The surface that this minibinder covered lay across several helices of region 4 of Sigma-70 from Sphingopyxis. It was a stretch of aliphatic and aromatic side chains, bordered by charged ones, and the binder laid two helices of its own against it. All the structures and outcomes that follow came from computation, and none was checked by experiment.

The target sequence was: MRRRDLSKVSDEDAERRMRIALSKMSARQGDILFAIRFDKTPFDELAARHGITVEEVTEDFARALGIWSRCLHARLPWLVWPWL

The starting binder was: SSLSRRKRRIIRLLINVLPELQDLLEELLEDAEEDEEDAANGGGASAFLISFTKDIIEIVEETIENLLAQA

Modelled complex:
Amino acid sequence: MRRRDLSKVSDEDAERRMRIALSKMSARQGDILFAIRFDKTPFDELAARHGITVEEVTEDFARALGIWSRCLHARLPWLVWPWL
Amino acid sequence: SSLSRRKRRIIRLLINVLPELQDLLEELLEDAEEDEEDAANGGGASAFLISFTKDIIEIVEETIENLLAQA
């Protein structure tokens, strides 16, 4: 049997893990992460949009990326994430 | 001002997440290679995540550089 490690990411698992990552971050963090990646939105525009400082936008970006990477790593099964 | 303390925390967060993103990219690329036999038409979440992660790494590196230039 050619079994992959249970931590490997299939398309269905990737979608599920992305959904889990988004659920762990605030709505503001999620907006910032995706606006930067997809729209290349300047950090000062996001600061104005959310009524916060550019430093707060940058911190949200960094923390959202931490959540994103930890949820999407293939080494840890998604069942562990809710308990952390 | 207290700007340097918060800025240092942000820089530390970005520096710490960068290798996590690089490890994620490596895992995604390794999985794509292992699925080569099954994924001749490999599009979908894995391809999206590879592209997403590559671009995010560049943005993180640029953001760190900009913050250090302000210090």

Each candidate was built on the best design so far, called the reference, and compared with it.

The first candidate changed the binder's glutamate 27 to arginine, isoleucine 56 to methionine and leucine 67 to isoleucine. Ile56 had packed against the target's Arg37, Phe61 and Leu65, while the other two only grazed the target. Predicted affinity held level, and the reference stayed. Met56 kept the same partners, suggesting that this hydrophobic site accepted a flexible chain as well as a branched one.

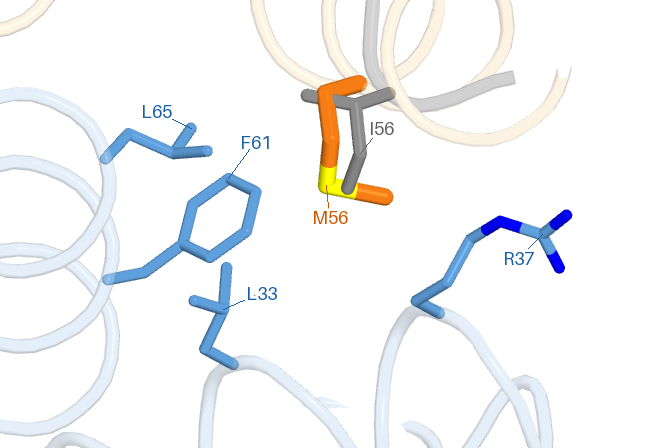
Isoleucine 56 to methionine is shown near the target's Arg37, Phe61 and Leu65, with the old side chain gray, the new one orange and target residues blue. In every panel, a dashed line is a polar contact in that particular model; the discussion ignores those that don't recur across predictions.

Next came isoleucine 10 to valine and leucine 14 to alanine, both in the binder's first helix. Ile10 had rested on the target's Glu55, Thr58 and Glu59, and Leu14 on its Ala62. This candidate underperformed badly in silico and was dropped. No reliable bound arrangement emerged, perhaps because shortening side chains on successive turns removed too much nonpolar surface.

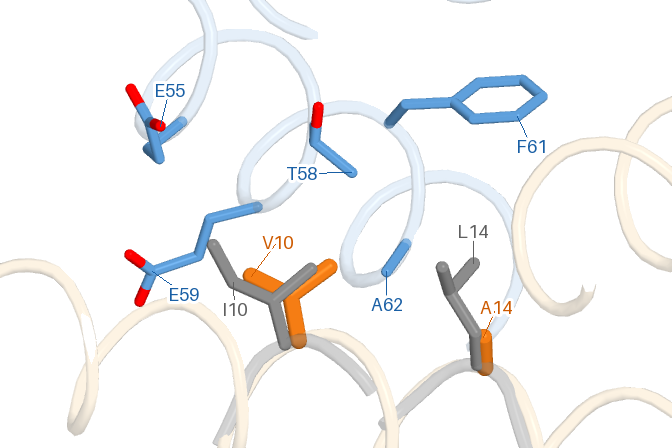
Isoleucine 10 to valine and leucine 14 to alanine are shown with the target's Glu55, Thr58, Glu59 and Ala62.

The third candidate took leucine 24 to valine and alanine 45 to serine. Leu24 had touched the target's Leu72 and His73, and Ala45 had lain against its Asp11, with a backbone hydrogen bond. Predicted affinity fell, so neither was kept. Val24 retained its partners and Ser45 added a hydrogen bond to Asp11, so the contacts did not explain the decline.

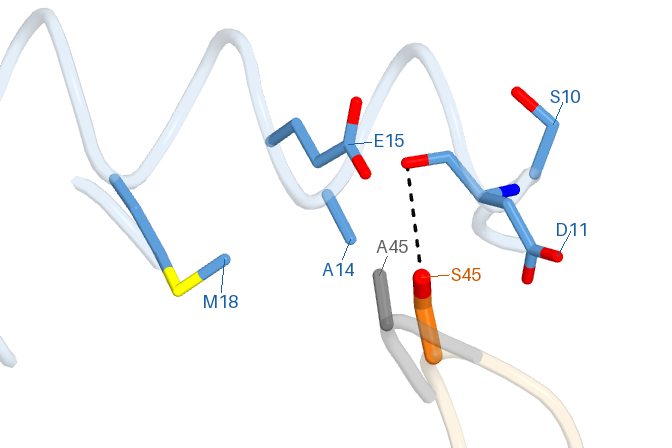
Alanine 45 to serine is shown beside the target's Asp11, Ala14, Glu15 and Met18.

Serine 46 to aspartate was then paired with isoleucine 56 to threonine. Ser46 had made a backbone hydrogen bond to the target's Asp11, and Ile56 had met its Arg37, Phe61 and Leu65. Predicted affinity dropped steeply, and the pair was discarded. The hydrogen bond vanished, Thr56 reached only Leu65, and the binder's Val60 left Phe61. A small polar residue probably underfilled the hydrophobic site, though placing one acid near another may also have hurt.

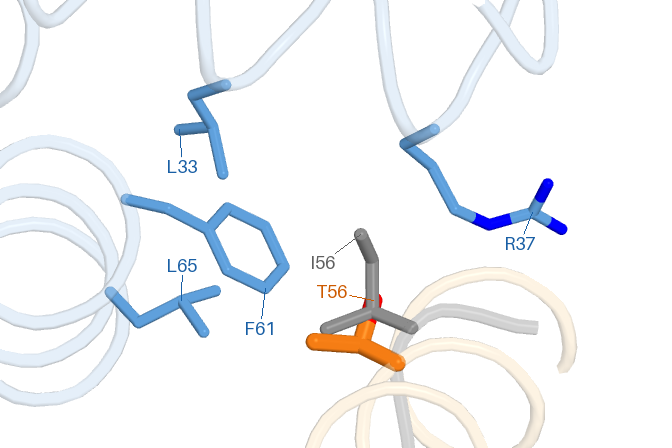
Isoleucine 56 to threonine is shown with the target's Leu33, Arg37, Phe61 and Leu65.

Another candidate combined arginine 9 to lysine, glycine 43 to serine and isoleucine 56 to methionine. Arg9 had formed a salt bridge with the target's Glu59, Gly43 had no steady partner, and Ile56 sat in its hydrophobic site. The result was a tie in silico, leaving the reference in place. Lys9 and Met56 preserved the old contacts. Ser43 gained a hydrogen bond to the target's Asp11, possibly offset by lost packing from the binder's Leu13 and Leu49.

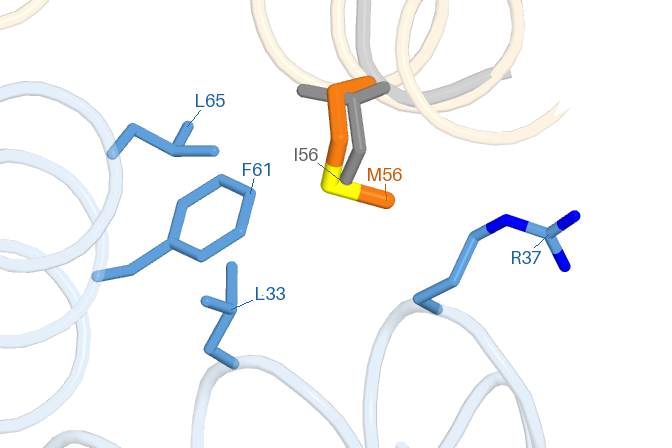
Isoleucine 56 to methionine is shown among the target's Leu33, Arg37, Phe61 and Leu65.

The sixth candidate changed arginine 6 to histidine, leucine 24 to isoleucine and isoleucine 56 to alanine. The old residues had leaned, respectively, on the target's Glu55, its Leu72 and His73, and its site around Phe61. It underperformed by a wide margin in silico and was set aside. His6 scarcely reached Glu55, Ile24 traded Leu72 for Ser69, and Ala56 only brushed Leu65. The binder's Val60 again lost Phe61, hinting that position 56 needed bulk, although the other replacements could have shared the cost.

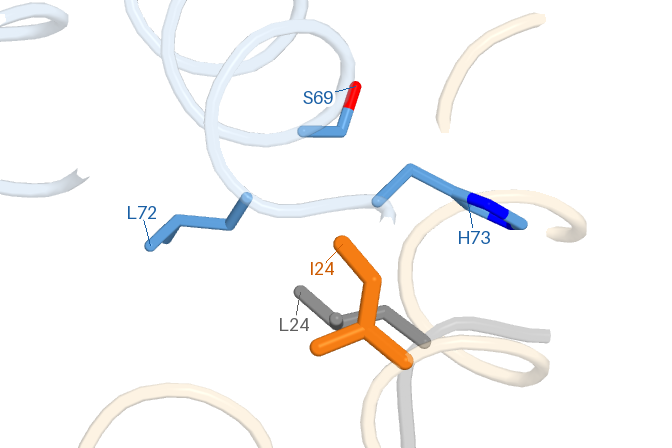
Leucine 24 to isoleucine is shown next to the target's Ser69, Leu72 and His73.

Leucine 28 to phenylalanine came with alanine 45 to methionine. Leu28 had made no lasting contact, and Ala45 had touched only the target's Asp11. Predicted affinity rose, and this candidate became the reference. Met45 stretched across the target's Asp11, Ala14, Glu15 and Met18, while Phe28 grazed its Leu72 and the binder's Leu49 lost its packing contacts. Methionine plausibly buried surface that alanine could not reach, but the two replacements were never separated.

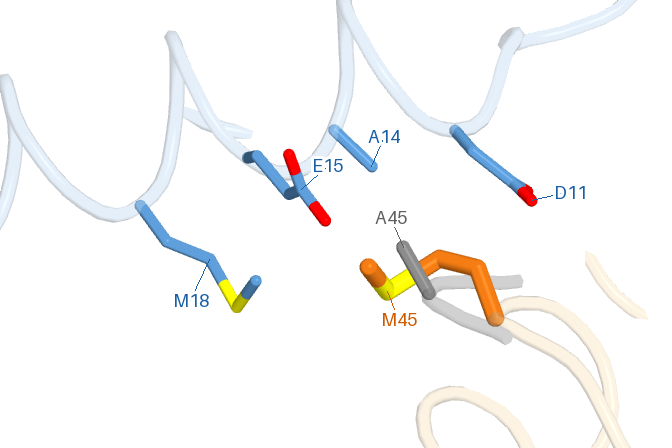
Alanine 45 to methionine is shown against the target's Asp11, Ala14, Glu15 and Met18.

On that background, arginine 6 to histidine was tried with valine 60 to tryptophan. Arg6 had packed on the target's Glu55 and now also paired with its Glu59, and Val60 had rested on its Phe61. Predicted affinity fell sharply, and the reference stood. His6 lacked the salt bridge, and Trp60 lost Phe61 and barely met Leu65. The indole ring may have been too large for the space that valine occupied.

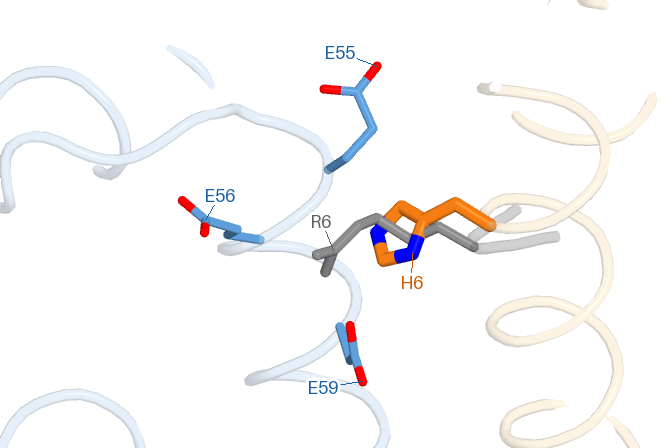
Arginine 6 to histidine is shown with the target's Glu55, Glu56 and Glu59.

The ninth candidate took leucine 24 to glutamine and phenylalanine 52 to methionine. Leu24 had covered the target's Ser69, Leu72 and His73, and Phe52 had nestled among its Phe34, Arg37, Phe38 and Trp68. It heavily underperformed in silico and was rejected. Gln24 bonded to the backbone of Ser69 but lost Leu72, Met52 lost Phe34, and the binder's Ile56 slipped off Arg37 and Phe61. A flat ring probably suited this aromatic cluster better, though the polar glutamine may have contributed.

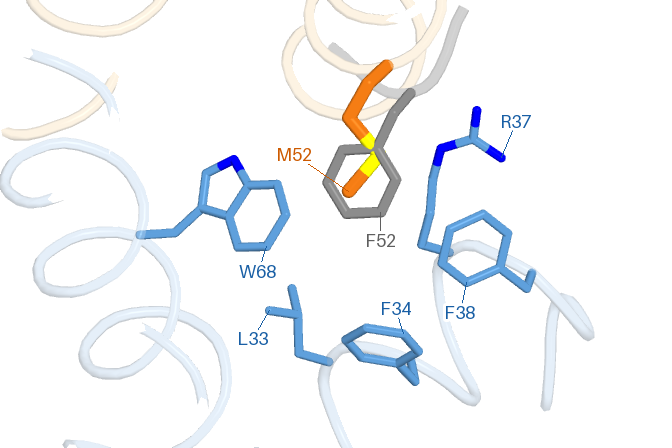
Phenylalanine 52 to methionine is shown among the target's Phe34, Arg37, Phe38 and Trp68.

Then came lysine 7 to glutamine, isoleucine 56 to methionine and isoleucine 59 to lysine. Lys7 had skimmed the target's Glu55, Ile56 had held its usual site, and Ile59 had packed on the target's Ile36 and Phe61. This candidate outperformed the reference in silico and took its place. Gln7 hydrogen-bonded to Glu55, Met56 kept the old partners, and Lys59 added the target's Phe43, which the binder's Thr63 now also touched. Lysine's long hydrocarbon stem could supply packing while leaving its charge exposed. Since Met56 had appeared in earlier ties, the gain more likely involved the other replacements.

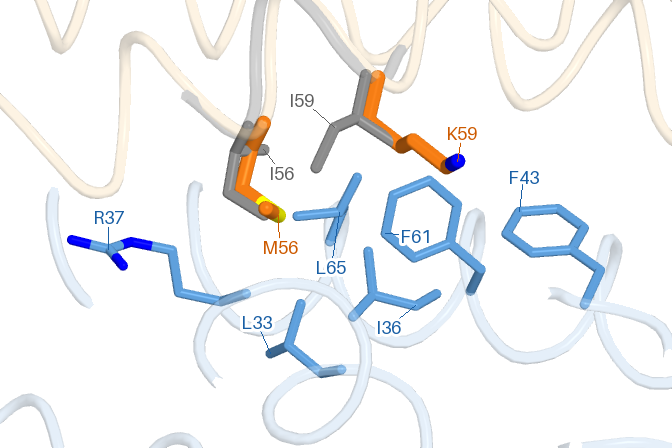
Isoleucine 56 to methionine and isoleucine 59 to lysine are shown with the target's Ile36, Arg37, Phe43, Phe61 and Leu65.

Arginine 6 to tyrosine was next combined with serine 51 to aspartate. Arg6 had engaged the target's Glu55 and Glu59, and Ser51 had hydrogen-bonded to its Arg37. Predicted affinity was essentially unchanged, and neither was adopted. Tyr6 packed on both glutamates and hydrogen-bonded to Glu59, apparently standing in for the salt bridge. Asp51 hardly touched Arg37 despite their opposite charges.

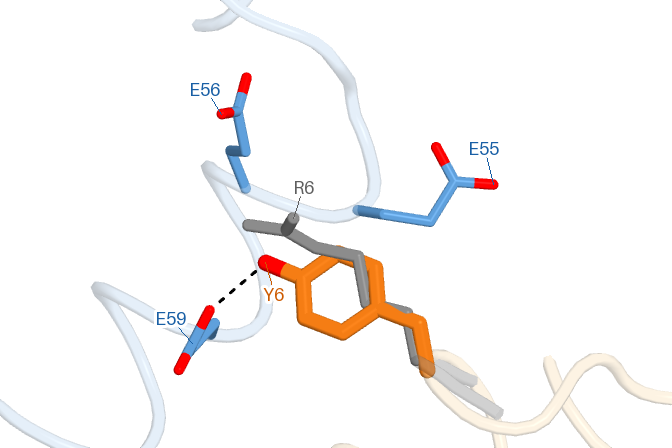
Arginine 6 to tyrosine is shown beside the target's Glu55, Glu56 and Glu59.

The twelfth candidate changed glutamate 26 to proline, glutamate 27 to arginine and threonine 63 to alanine. Glu26 had no steady partner, Glu27 had paired with the target's Arg75, and Thr63 had touched its Phe43. It drew level in silico, so the reference remained. Pro26 stayed off the interface, Arg27 bonded to the backbone of the target's Leu72, and Ala63 left Phe43. These peripheral contacts seemed exchangeable.

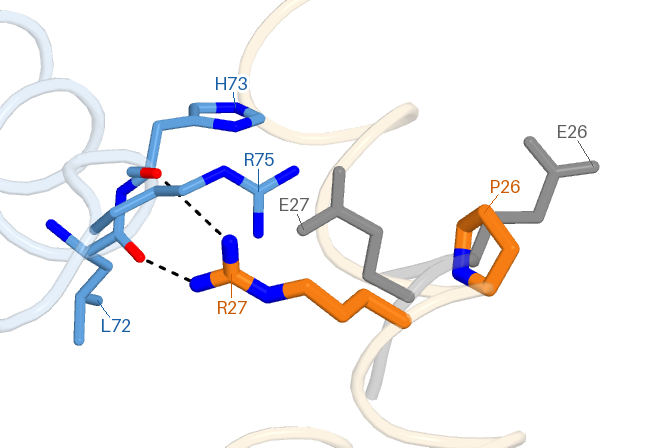
Glutamate 26 to proline and glutamate 27 to arginine are shown near the target's Leu72, His73 and Arg75.

Leucine 14 to arginine followed, together with glutamate 27 to aspartate. Leu14 had sat on the target's Ala62, and Glu27 had bridged to its Arg75. Predicted affinity plunged, and both were abandoned. Neither new residue held a contact, and the binder shifted, bringing its Leu21 onto Ala62. A long, charged side chain was probably hard to bury there, though the shorter acid may have mattered too.

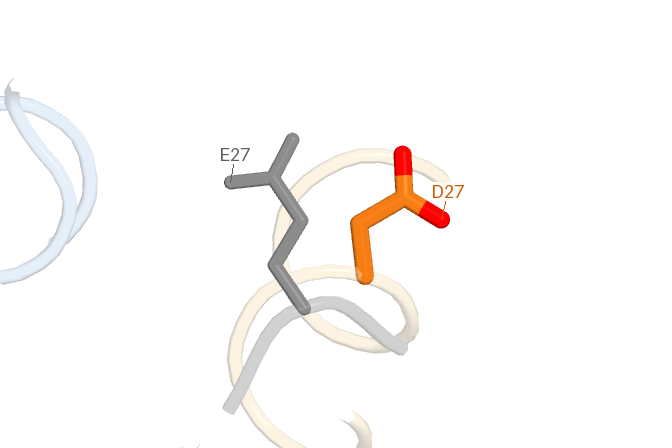
Glutamate 27 to aspartate is shown with the old binder laid onto the new pose and no target residue near enough to draw.

A further candidate carried glutamate 20 to lysine, valine 60 to proline and leucine 67 to phenylalanine. Glu20 had hydrogen-bonded to the target's Ser69, Val60 had packed on its Phe61, and Leu67 had brushed its Thr58. It underperformed severely in silico and was not kept. No dependable complex was predicted. Proline, which cannot donate a backbone hydrogen bond, may have disrupted the second helix.

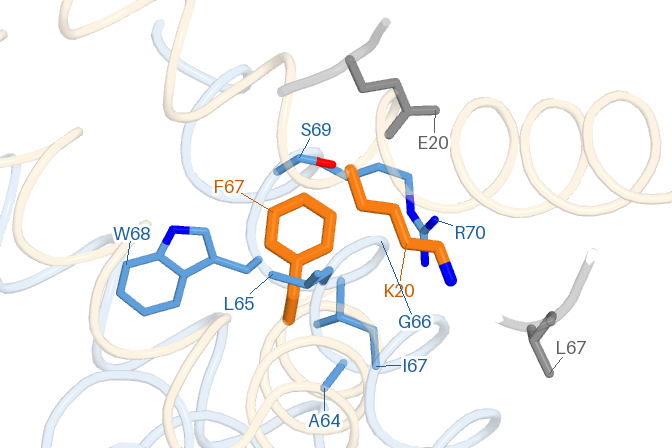
Glutamate 20 to lysine and leucine 67 to phenylalanine are shown on the earlier design's pose, with target residues including Leu65, Ser69 and Arg70.

Glutamate 20 to lysine was also tried with lysine 59 to glutamate and leucine 67 to serine. Glu20 had bonded to the target's Ser69, Lys59 had lain along its Ile36, Phe43 and Phe61, and Leu67 had grazed its Thr58. Predicted affinity fell, and the reference was retained. Lys20 lost the bond and sat near the target's Arg70, Glu59 on the binder missed Phe43, and Ser67 made no steady contact. Charge repulsion and reduced packing were both plausible causes.

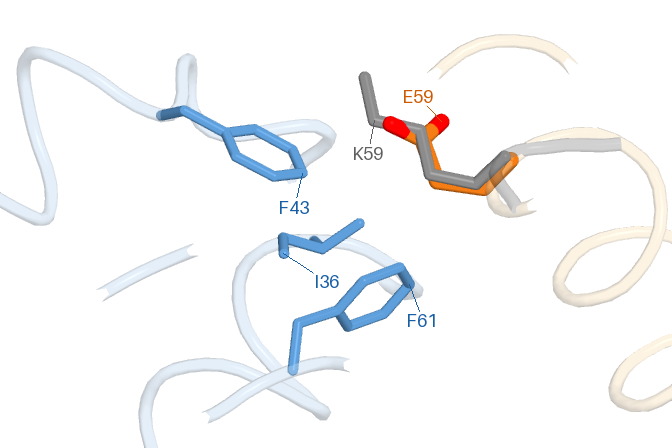
Lysine 59 to glutamate is shown with the target's Ile36, Phe43 and Phe61.

The sixteenth candidate took arginine 9 to glutamate and aspartate 35 to glutamate. Arg9 had paired with the target's Glu59 while lying close to its Arg63, and Asp35 had no regular partner. Predicted affinity barely moved, and the reference stayed. Neither new glutamate made a steady contact, so losing an attraction and a repulsion together may have roughly cancelled out.

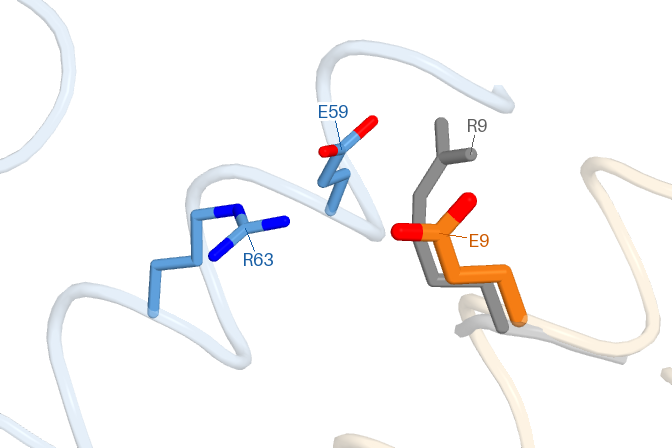
Arginine 9 to glutamate is shown near the target's Glu59 and Arg63.

The best design overall was therefore the tenth candidate, which outperformed the start in silico and had a confidently predicted interface. It carried Gln7, Phe28, Met45, Met56 and Lys59.

Its sequence was: SSLSRRQRRIIRLLINVLPELQDLLEEFLEDAEEDEEDAANGGGMSAFLISFTKDMIEKVEETIENLLAQA

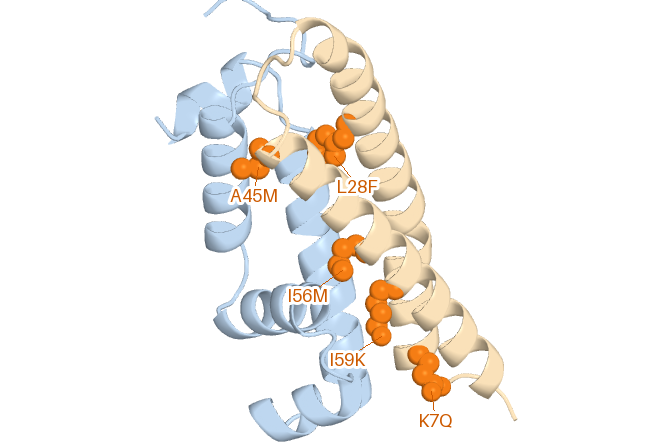
The whole final complex is shown with the target pale blue, the binder pale orange and the side chains that differ from the start as orange spheres.

Although replacements always came in groups, the predictions favored a recognizable pattern. On the binder's second helix, they favored an aromatic ring at 52 among the target's Phe34, Phe38 and Trp68, with isoleucine or methionine at 56 and a compact valine at 60 against its Phe61. Long side chains at 45 and 59 extended the packing toward the target's Met18 and Phe43. On the first helix, they favored full-sized aliphatic residues at 10, 14 and 24, and hydrogen-bonding partners at 7 and 20 for the target's Glu55 and Ser69. Binder positions 9 and 27 tolerated even charge reversal, and position 6 accepted arginine or tyrosine. The predictions argued against shrinking the hydrophobic core, placing a charge at 14 or a lysine at 20, and putting histidine at 6 or tryptophan or proline at 60.